# Editing a nanobody against a Roadblock/LAMTOR2 domain protein

The target was an archaeal Roadblock/LAMTOR2 domain-containing protein.

Target sequence: MRWYLFVSIPSYNKFINLAYISSMMANNSNYKEICNKILMLSPKIRYAGIINRFGKTIAGSMRSDVRPLFKPEEARDEFFLTAVKESMRERFYNSLGKCSFTLTVHEKVDLISFLHDKYIVYISVDKGLAYDDVGRIVKEANMLLASD

Starting nanobody, numbered sequentially rather than by an antibody scheme: EVQLVESGGGLVQPGGSLRLSCAASGVDASTADKGWFRQAPGKGREFVATHSRIFGIVRTNYADSVKGRFTISRDNAGNSVYLQMNSLRAEDTAVYYCLFNVPDVDLPGLDIDYWGQGTQVTVSS

Computed backbone of the complex, before any changes:
């Protein structure tokens, strides 16, 4: 039934409309600066992005010495999947509490994502980041978003 | 230079039909999500229709106010998008804008929105 979720999820059906409203807001220079500050939390961070609850990127920054591992279409699909996953987790908040972050460990990179208010922070890191540093990065990135 | 050119607008009586076209040039828009938005005088811009692809699955979506009357489509190359508007009503009077949301090749997930300049649709008896 996962195919059905991608096709019939109401939030996706409104994606372009809400993404348009989001892109017309004149405040996104602050989020770019936040993404730049997140990159500075560790030399292992490859990419920091802020995406809305519908999977559209609001701001993003990439470390100057790396290139994207995703093709553009793949990045779009990944951020859509991330947004759907965060929305579906809300069903379990009464049982488990809120989710602090997700760490996805891949052969080539590790991925950190977490919900902050109405946005999702998405961070990709090189292999070899100490797992204790994941918690620190999430905490400090949350503080960067909260100070605004 | 990236350009989006809308055409097909005009004056039509209630119950009539129009077909809007929007052609992109100066960019490869084959994988772009495409949409139509409209803005009536004194109102904000509102969603009309989308044609998008996610995980290889093509989906169309419509505002409730136009569902069943309007149809979005594209050409095979994906550089043009169309809006077939049937059973037009006075409340459909607006400037109609096309949107191409094109994936950025250099920064993952940061799509570039290209907007047309708009085409006037007027539904009046």
């Amino acid at each position: 039934m996962r195919w059905y979720l991608f096709v019939s999820i109401p939030s996706y059906n409104k994606f372009i409309n809400l993404a348009y409203i989001s892109s017309m807001m004149a405040n996104n220079s602050n989020y770019k600066e936040i993404c730049n500050k997140i990159l500075m939390l560790s030399p292992k961070i490859r990419y920091a992005g802020i995406i809305n609850r519908f999977g559209k990127t609001i701001a993003g920054s990439m470390r100057s010495d790396v290139r994207p591992l995703f093709k553009p279409e793949e990045a779009r699909d990944e951020f859509f999947l991330t947004a759907v996953k965060e929305s579906m987790r809300e069903r379990f908040y009464n049982s488990l509490g809120k989710c602090s972050f997700t760490l996805t460990v891949h052969e080539k990179v590790d991925l950190i994502s977490f919900l902050h208010d109405k946005y999702i922070v998405y961070i990709s890191v090189d292999k070899g980041l100490a797992y204790d540093d994941v918690g620190r990065i999430v905490k400090e990135a949350n503080m960067l978003l909260a100070s605004d | 230079e990236v350009q989006l050119v809308e055409s097909g607008g005009g004056l039509v009586q209630p119950g009539g039909s129009l077909r809007l076209s929007c052609a992109a040039s100066g960019v490869d828009a084959s994988t772009a999500d495409k949409g139509w938005f409209r803005q009536a005088p004194g109102k904000g811009r509102e969603f009309v229709a989308t044609h998008s692809r996610i995980f290889g699955i093509v989906r169309t979506n419509y505002a409730d106010s136009v569902k069943g009357r309007f149809t979005i489509s594209r050409d095979n190359a994906g550089n043009s998008v169309y809006l077939q508007m049937n059973s037009l009503r006075a409340e459909d009077t607006a400037v109609y804008y096309c949107l191409f949301n094109v994936p950025d090749v250099d920064l993952p997930g940061l799509d570039i929105d290209y907007w047309g300049q708009g085409t006037q649709v007027t539904v009046s008896s």

Every structure and every effect on binding described here was a computational prediction, not a measurement.

## 1. I57E+P108G

The binder's I57, in CDR2, had no lasting target contact. Its P108, in CDR3, lay against target Y47, M62 and P68 and hydrogen-bonded to Y47 through its backbone.

The predicted change in binding was a large decrease, so the starting nanobody remained the working design. The variant could not be placed reliably on the target. This version of CDR3 may have depended on the proline's packing, although the two edits were not separated.

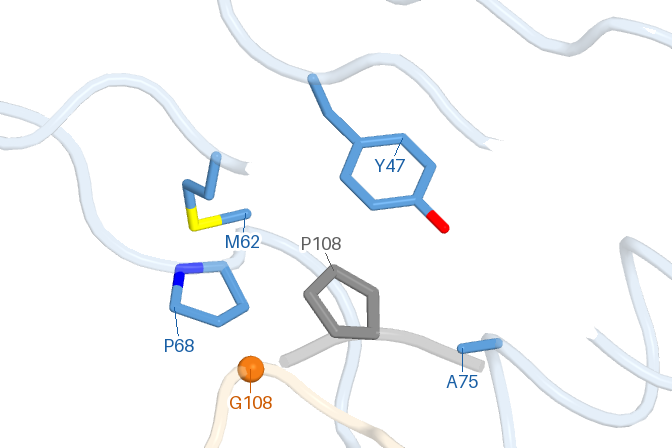
P108G laid onto the earlier pose near target Y47, M62, P68 and A75, with the old side chain gray, the new residue orange and target residues blue. In every panel, a dashed line is a polar contact in that particular model; the text follows the consensus of the predictions, so the two can differ.

## 2. F55A+L107V

In CDR2, F55 touched target D77 and L81, with a backbone hydrogen bond to D77. In CDR3, L107 rested on target Y47, G60 and S61.

Here F55A+L107V lowered predicted binding and was dropped. No dependable pose emerged. Both edits removed nonpolar surface from the interface, and either could have been responsible.

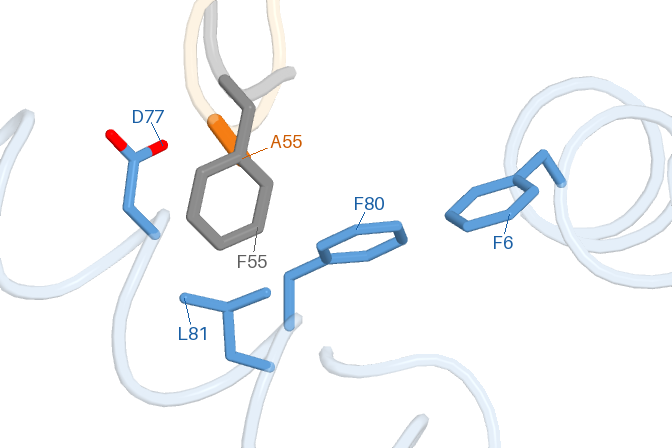
F55A with target F6, D77, F80 and L81.

## 3. R59S

The CDR2 residue R59 leaned on target Y12 and hydrogen-bonded to N13.

In the R59S variant, the binder's modelled hold was about the same, and arginine was retained. Serine made no consistent contact, which suggested that the arginine's interactions contributed little.

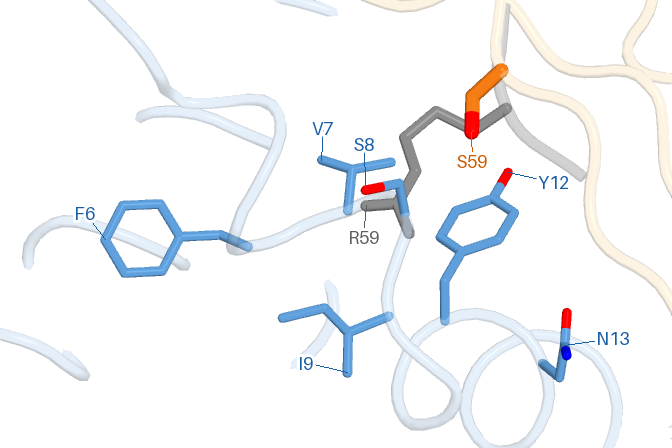
R59S with target V7, Y12, N13 and their neighbours.

## 4. T31I+P103L

The backbone of T31, in CDR1, hydrogen-bonded to target R76, while P103, in CDR3, sat against target P72 and R76.

This variant's predicted grip was tighter than before, and it became the working design. I31 kept the backbone bond and added packing against target E73, and L103 kept the proline's partners. Binder R53 gained a backbone bond to target R76, while binder D113 lost its salt bridge to target K56. Larger aliphatic side chains probably covered this target helix better, but neither edit could be credited alone.

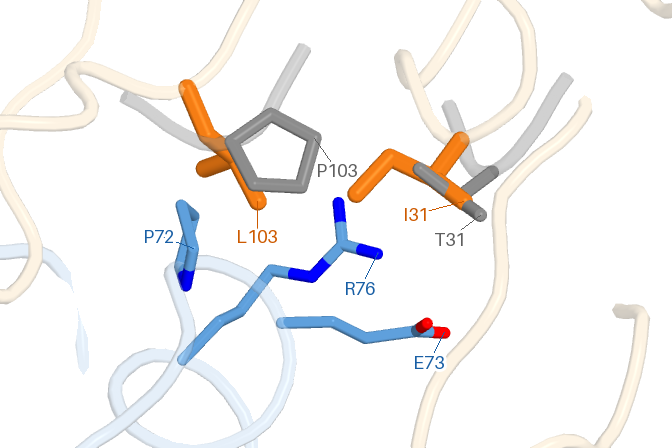
T31I+P103L with target P72, E73 and R76.

## 5. G35F

G35, in CDR1, only grazed target Y20.

In silico, the variant's affinity declined relative to the working design, which kept glycine. F35 met target Y12 in a shifted pose, and binder R59 lost contact with target V7. A bulky ring may not have fitted here without displacing the binder.

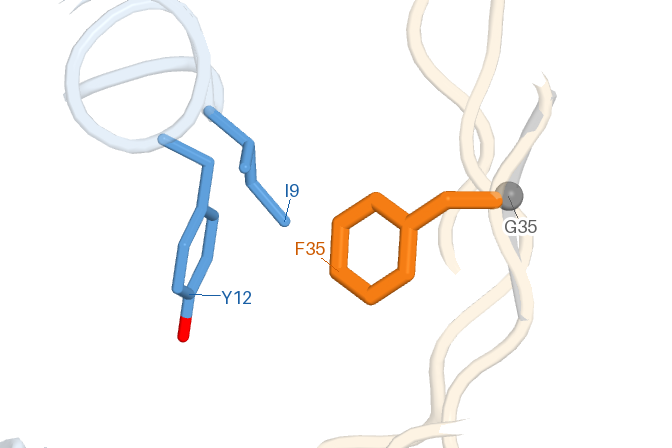
G35F with target I9 and Y12, the old binder laid onto the new pose.

## 6. F55S

In the working design, F55 of CDR2 nestled among target W3, D77, F80 and L81, its backbone bonded to D77.

The computed effect was a large loss of binding, and the edit was discarded. No trustworthy pose was found. Serine has the same backbone groups, so the likely cause was putting a small polar side chain against a mostly hydrophobic patch.

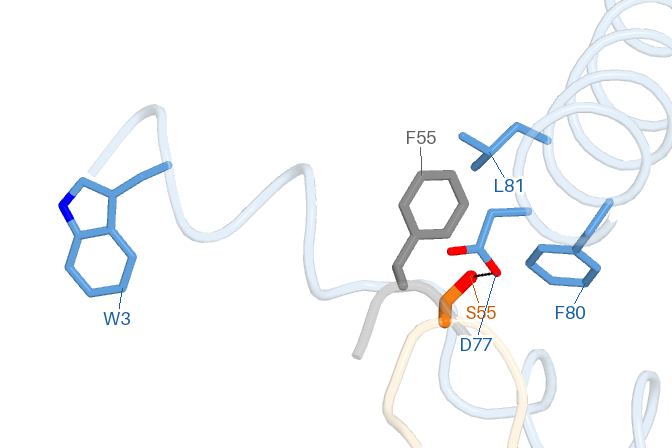
F55S with target W3, D77, F80 and L81.

## 7. G109Y

G109, in CDR3, offered only a backbone hydrogen bond to target T57.

Here G109Y raised predicted binding and was carried forward. Y109 kept that bond, packed among target Y47, M62, P68, F70, A75 and F79, and hydrogen-bonded to the backbone of L69 and F70. Tyrosine apparently suited this pocket because its ring could be buried while its hydroxyl found polar partners. The pose also shifted: binder D33 and N101 engaged target K56, while binder R53 lost its backbone bond to target R76.

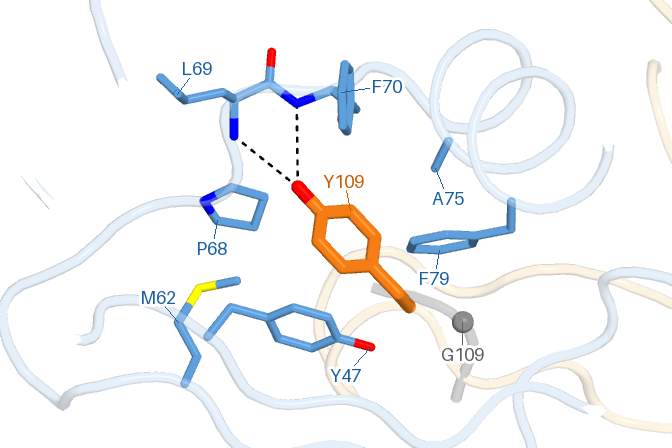
G109Y with target Y47, M62, P68, L69, F70, A75 and F79.

## 8. I54L+F55M

In CDR2, I54 contacted target R76, D77 and F80. Its neighbour F55 contacted target W3, D77 and L81.

The binder's modelled hold was weaker in this variant, and neither edit was kept. L54 no longer reached target D77. M55 preserved the backbone bond to D77 but exchanged target W3 for F80, and binder D111 lost its backbone pairing with target T57. Since both replacements were hydrophobic, shape seemed to matter as well.

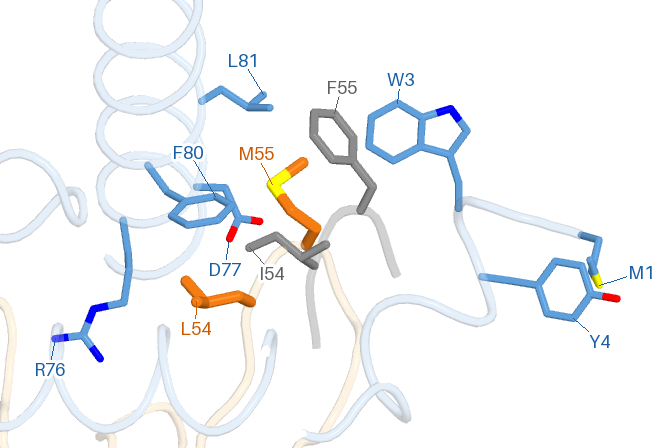
I54L+F55M with target W3, R76, D77, F80 and L81.

## 9. I54Y+F55I

The same CDR2 pair, which covered target W3 and the helix from R76 to L81, was edited to put the aromatic ring at position 54.

The predicted grip was neither clearly tighter nor looser, so the working design stood. Y54 touched target R76 and F80 and hydrogen-bonded to K56, while I55 reproduced the phenylalanine's contacts. Binder D111 switched its salt bridge from target R76 to K56. Position 55 apparently did not need a ring, at least with tyrosine beside it.

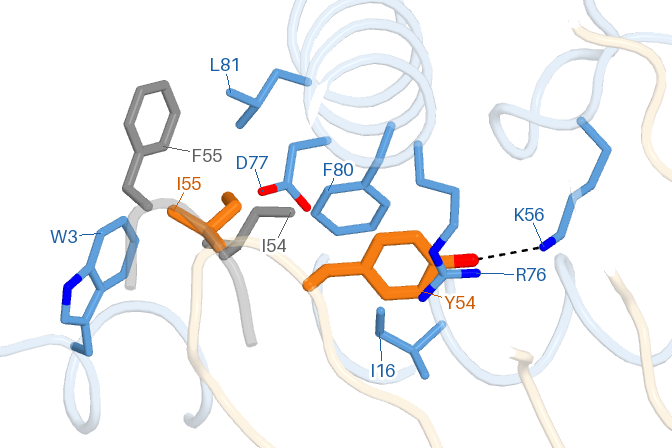
I54Y+F55I with target W3, K56, R76, D77, F80 and L81.

## 10. A32S+Y109G

A32, in CDR1, brushed target R76. Y109, in CDR3, occupied the pocket that included target Y47, F70 and F79.

The predicted result was a steep fall in binding, and both edits were rejected. S32 made no stable contact, and G109 retained only the backbone bond to target T57. The pose moved, and binder D33 and N101 let go of target K56. Emptying the pocket was the likeliest cause, given variant 7, though A32S may have contributed.

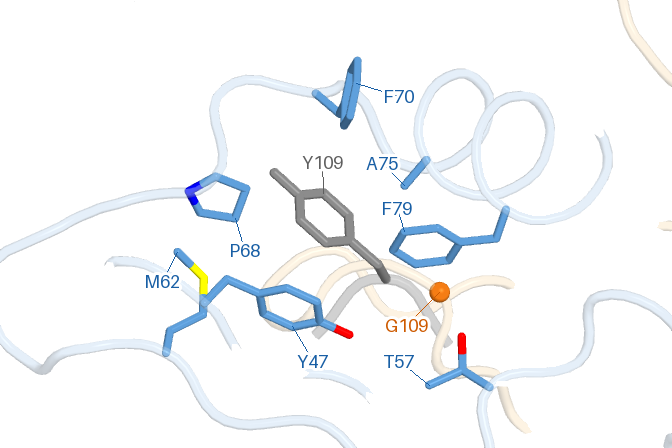
Y109G with target Y47, T57, M62, P68, F70, A75 and F79.

## 11. V102H

V102, in CDR3, made only glancing contact with target R76.

Here V102H kept predicted binding roughly steady and was not adopted. Histidine was just as peripheral, although binder I31 lost its backbone bond to R76. The side chain at 102 probably contributed little to the interface.

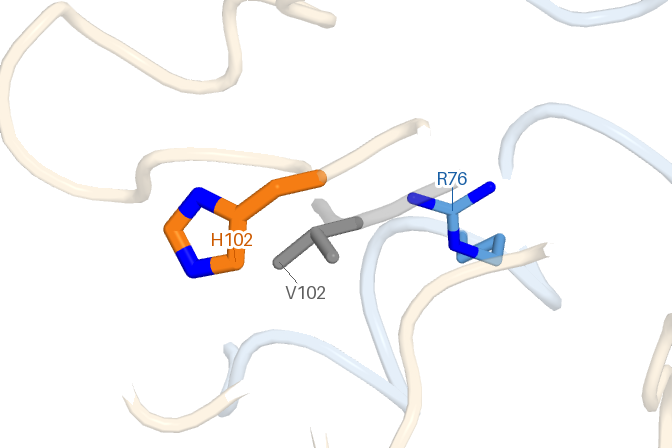
V102H beside target R76.

## 12. I31P+L107I

I31, in CDR1, lay along target P72, E73 and R76, with its backbone bonded to R76. By now L107, in CDR3, merely skimmed target G60.

In this variant the computed hold weakened, and the edits were set aside. P31 touched only target E73, I107 had no regular partner, and binder D111 lost its backbone pairing with target T57. Proline restricts the backbone and lacks an amide hydrogen, either of which could have cost the bond to R76. Its effect was not separated from that of L107I.

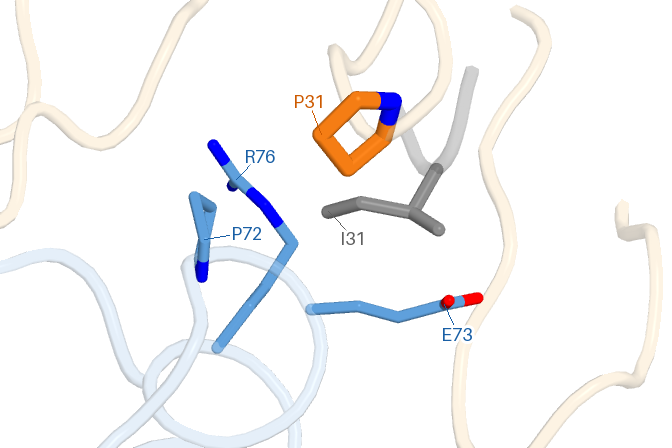
I31P with target P72, E73 and R76.

## 13. G56H+V105W

The binder's G56, in CDR2, scarcely reached target E73. V105, in CDR3, rested against target P68 and P72.

The variant's predicted grip was far looser than before, and it was discarded. H56 stayed marginal, while W105 spread over target P68, F70, K71 and P72. The pose shifted, and binder Y109 lost its packing against target F70 and its bonds to the L69 and F70 backbone. Tryptophan may have gained its contacts at the expense of more valuable ones made by the tyrosine, although it was not tested alone.

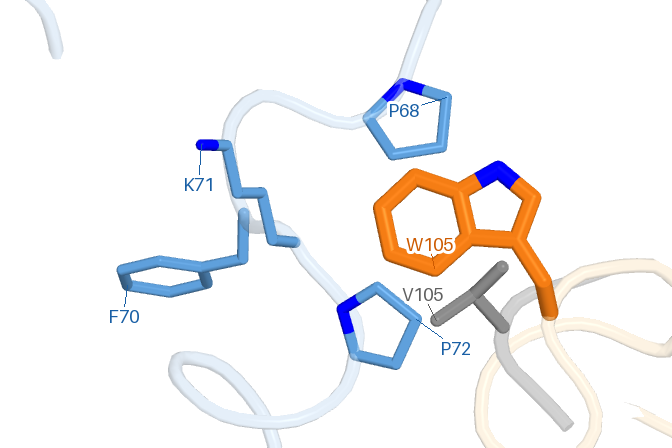
V105W with target P68, F70, K71 and P72.

## 14. I57E

The binder's I57, in CDR2, still had no persistent partner on the target.

In silico, the variant's affinity was on par with the working design, which kept isoleucine. E57 touched target Y4, and framework residue F47 reached target I16, without evident benefit. This position seemed able to tolerate a charge.

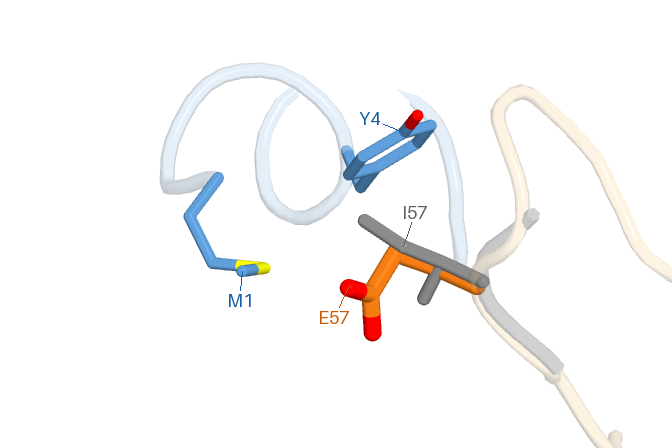
I57E with target M1 and Y4.

## 15. G56K+L103Y

The binder's G56, in CDR2, lay just within reach of target E73, and L103, in CDR3, pressed against target A75 and R76.

The computed change in binding was a decrease, so neither edit was retained. The new lysine formed no salt bridge with E73. Y103 added target P72, but binder P108 lost contact with target Y47 and S61. The larger ring may have unseated part of CDR3, though the lysine could not be ruled out.

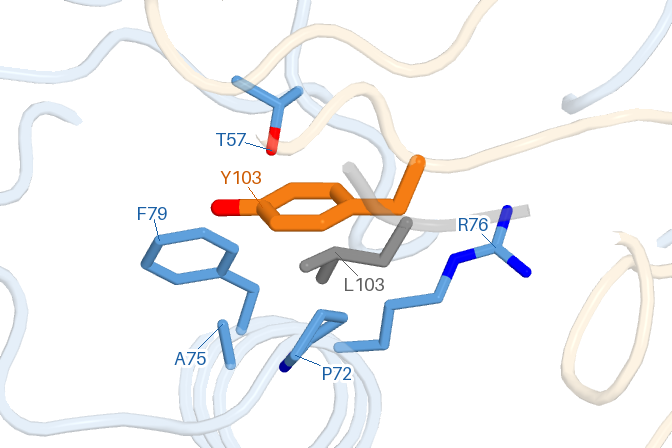
L103Y with target T57, P72, A75, R76 and F79.

## 16. R59K+L99A

R59, in CDR2, now only brushed target V7, and L99, in CDR3, had no sustained contact.

Here R59K+L99A left predicted binding about level, and the working design was unchanged. K59 found no regular partner. In a shifted pose, binder A99, D33 and F37 gathered on target F15, and D33 traded its salt bridge with target K56 for one with K14. The contacts did not readily explain why so much rearrangement made so little difference.

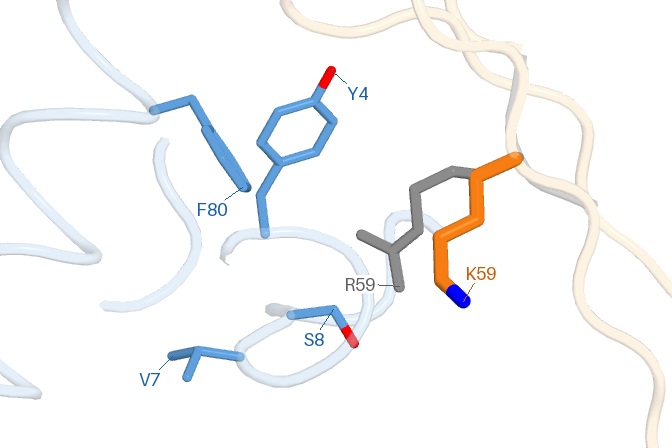
R59K with target Y4, V7, S8 and F80.

## 17. I54V+L103A

I54, in CDR2, covered target R76, D77 and F80, while L103, in CDR3, covered target A75 and R76.

The binder's modelled hold was weaker, and the variant was dropped. V54 kept only target F80, and A103 touched only target P72. Binder P108 also slipped off target Y47 and G60. Shortening both side chains probably left the helix around R76 poorly packed, with each edit's share unknown.

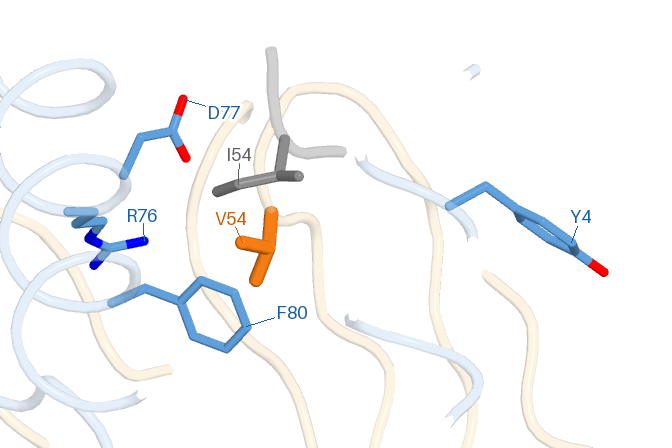
I54V with target Y4, R76, D77 and F80.

## 18. I57E+P108G

The edits of variant 1 were applied to the current working design. I57, in CDR2, had no settled contact. P108, in CDR3, lay against target Y47, G60, S61 and M62, without its original hydrogen bond to Y47.

The predicted grip was tighter than before, and both edits were kept. E57 made no lasting contact, while G108 formed a backbone bond to target Y47. Binder L99, L103 and W115 gained contacts with target Y20, P72 and M24 respectively, though binder Y109 lost its bond to target L69.

Because I57E alone had been neutral, the gain probably came from P108G, by itself or together with the glutamate. With Y109 anchoring the loop, glycine's flexibility may have let the backbone settle, whereas the starting design had lacked that anchor.

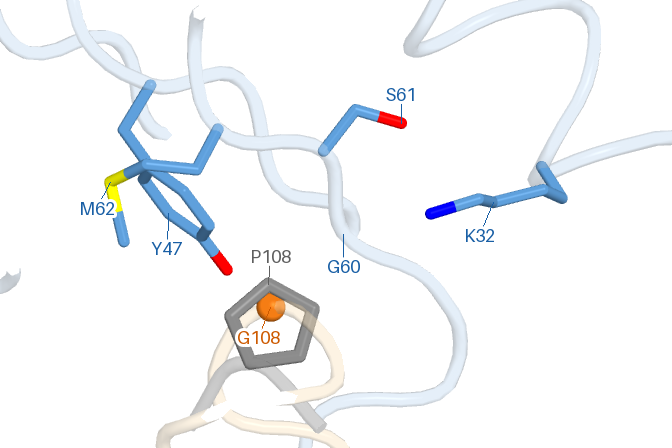
P108G with target K32, Y47, G60, S61 and M62.

## The resulting design and the target's preferences

The best design overall carried T31I+I57E+P103L+P108G+G109Y. It was predicted to bind far better than the starting nanobody, and its interface was modelled with confidence.

Final sequence: EVQLVESGGGLVQPGGSLRLSCAASGVDASIADKGWFRQAPGKGREFVATHSRIFGEVRTNYADSVKGRFTISRDNAGNSVYLQMNSLRAEDTAVYYCLFNVLDVDLGYLDIDYWGQGTQVTVSS

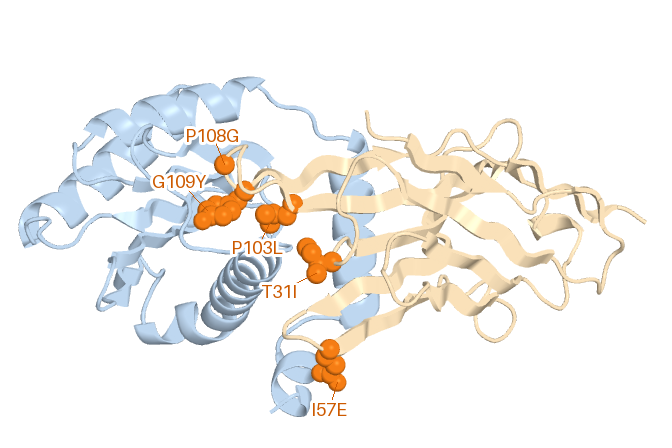
The whole final complex, with the target pale blue, the binder pale orange and side chains that differ from the start as orange spheres.

The predictions most clearly favored tyrosine at binder position 109, with its ring in the pocket of target Y47, M62, P68, F70, A75 and F79 and its hydroxyl bonded to the F70 backbone. Glycine at 108 was favored in a design that had this tyrosine, and proline in the starting design, with I57E accompanying glycine both times.

Along the target helix from P72 to L81, the predictions favored substantial hydrophobic side chains: binder I31, I54, F55 and L103, with Y54 and I55 a comparable pair. Polar contacts surrounded this packing. The backbones of binder I31 and F55 bonded to target R76 and D77 respectively, and binder D33, N101 and D111 engaged target K56 and R76. Those last binder positions were never edited, nor were the framework residues facing target N17, Y20 and M24, so their importance remained untested. Binder positions 57, 59 and 102 tolerated the substitutions tried.

The predictions disfavored serine at binder position 55 and phenylalanine at 35. Less certainly, because the edits came in pairs, they argued against proline at 31, shortening 54 and 103 together, and large rings at 103 or 105 that could disturb the seating of CDR3.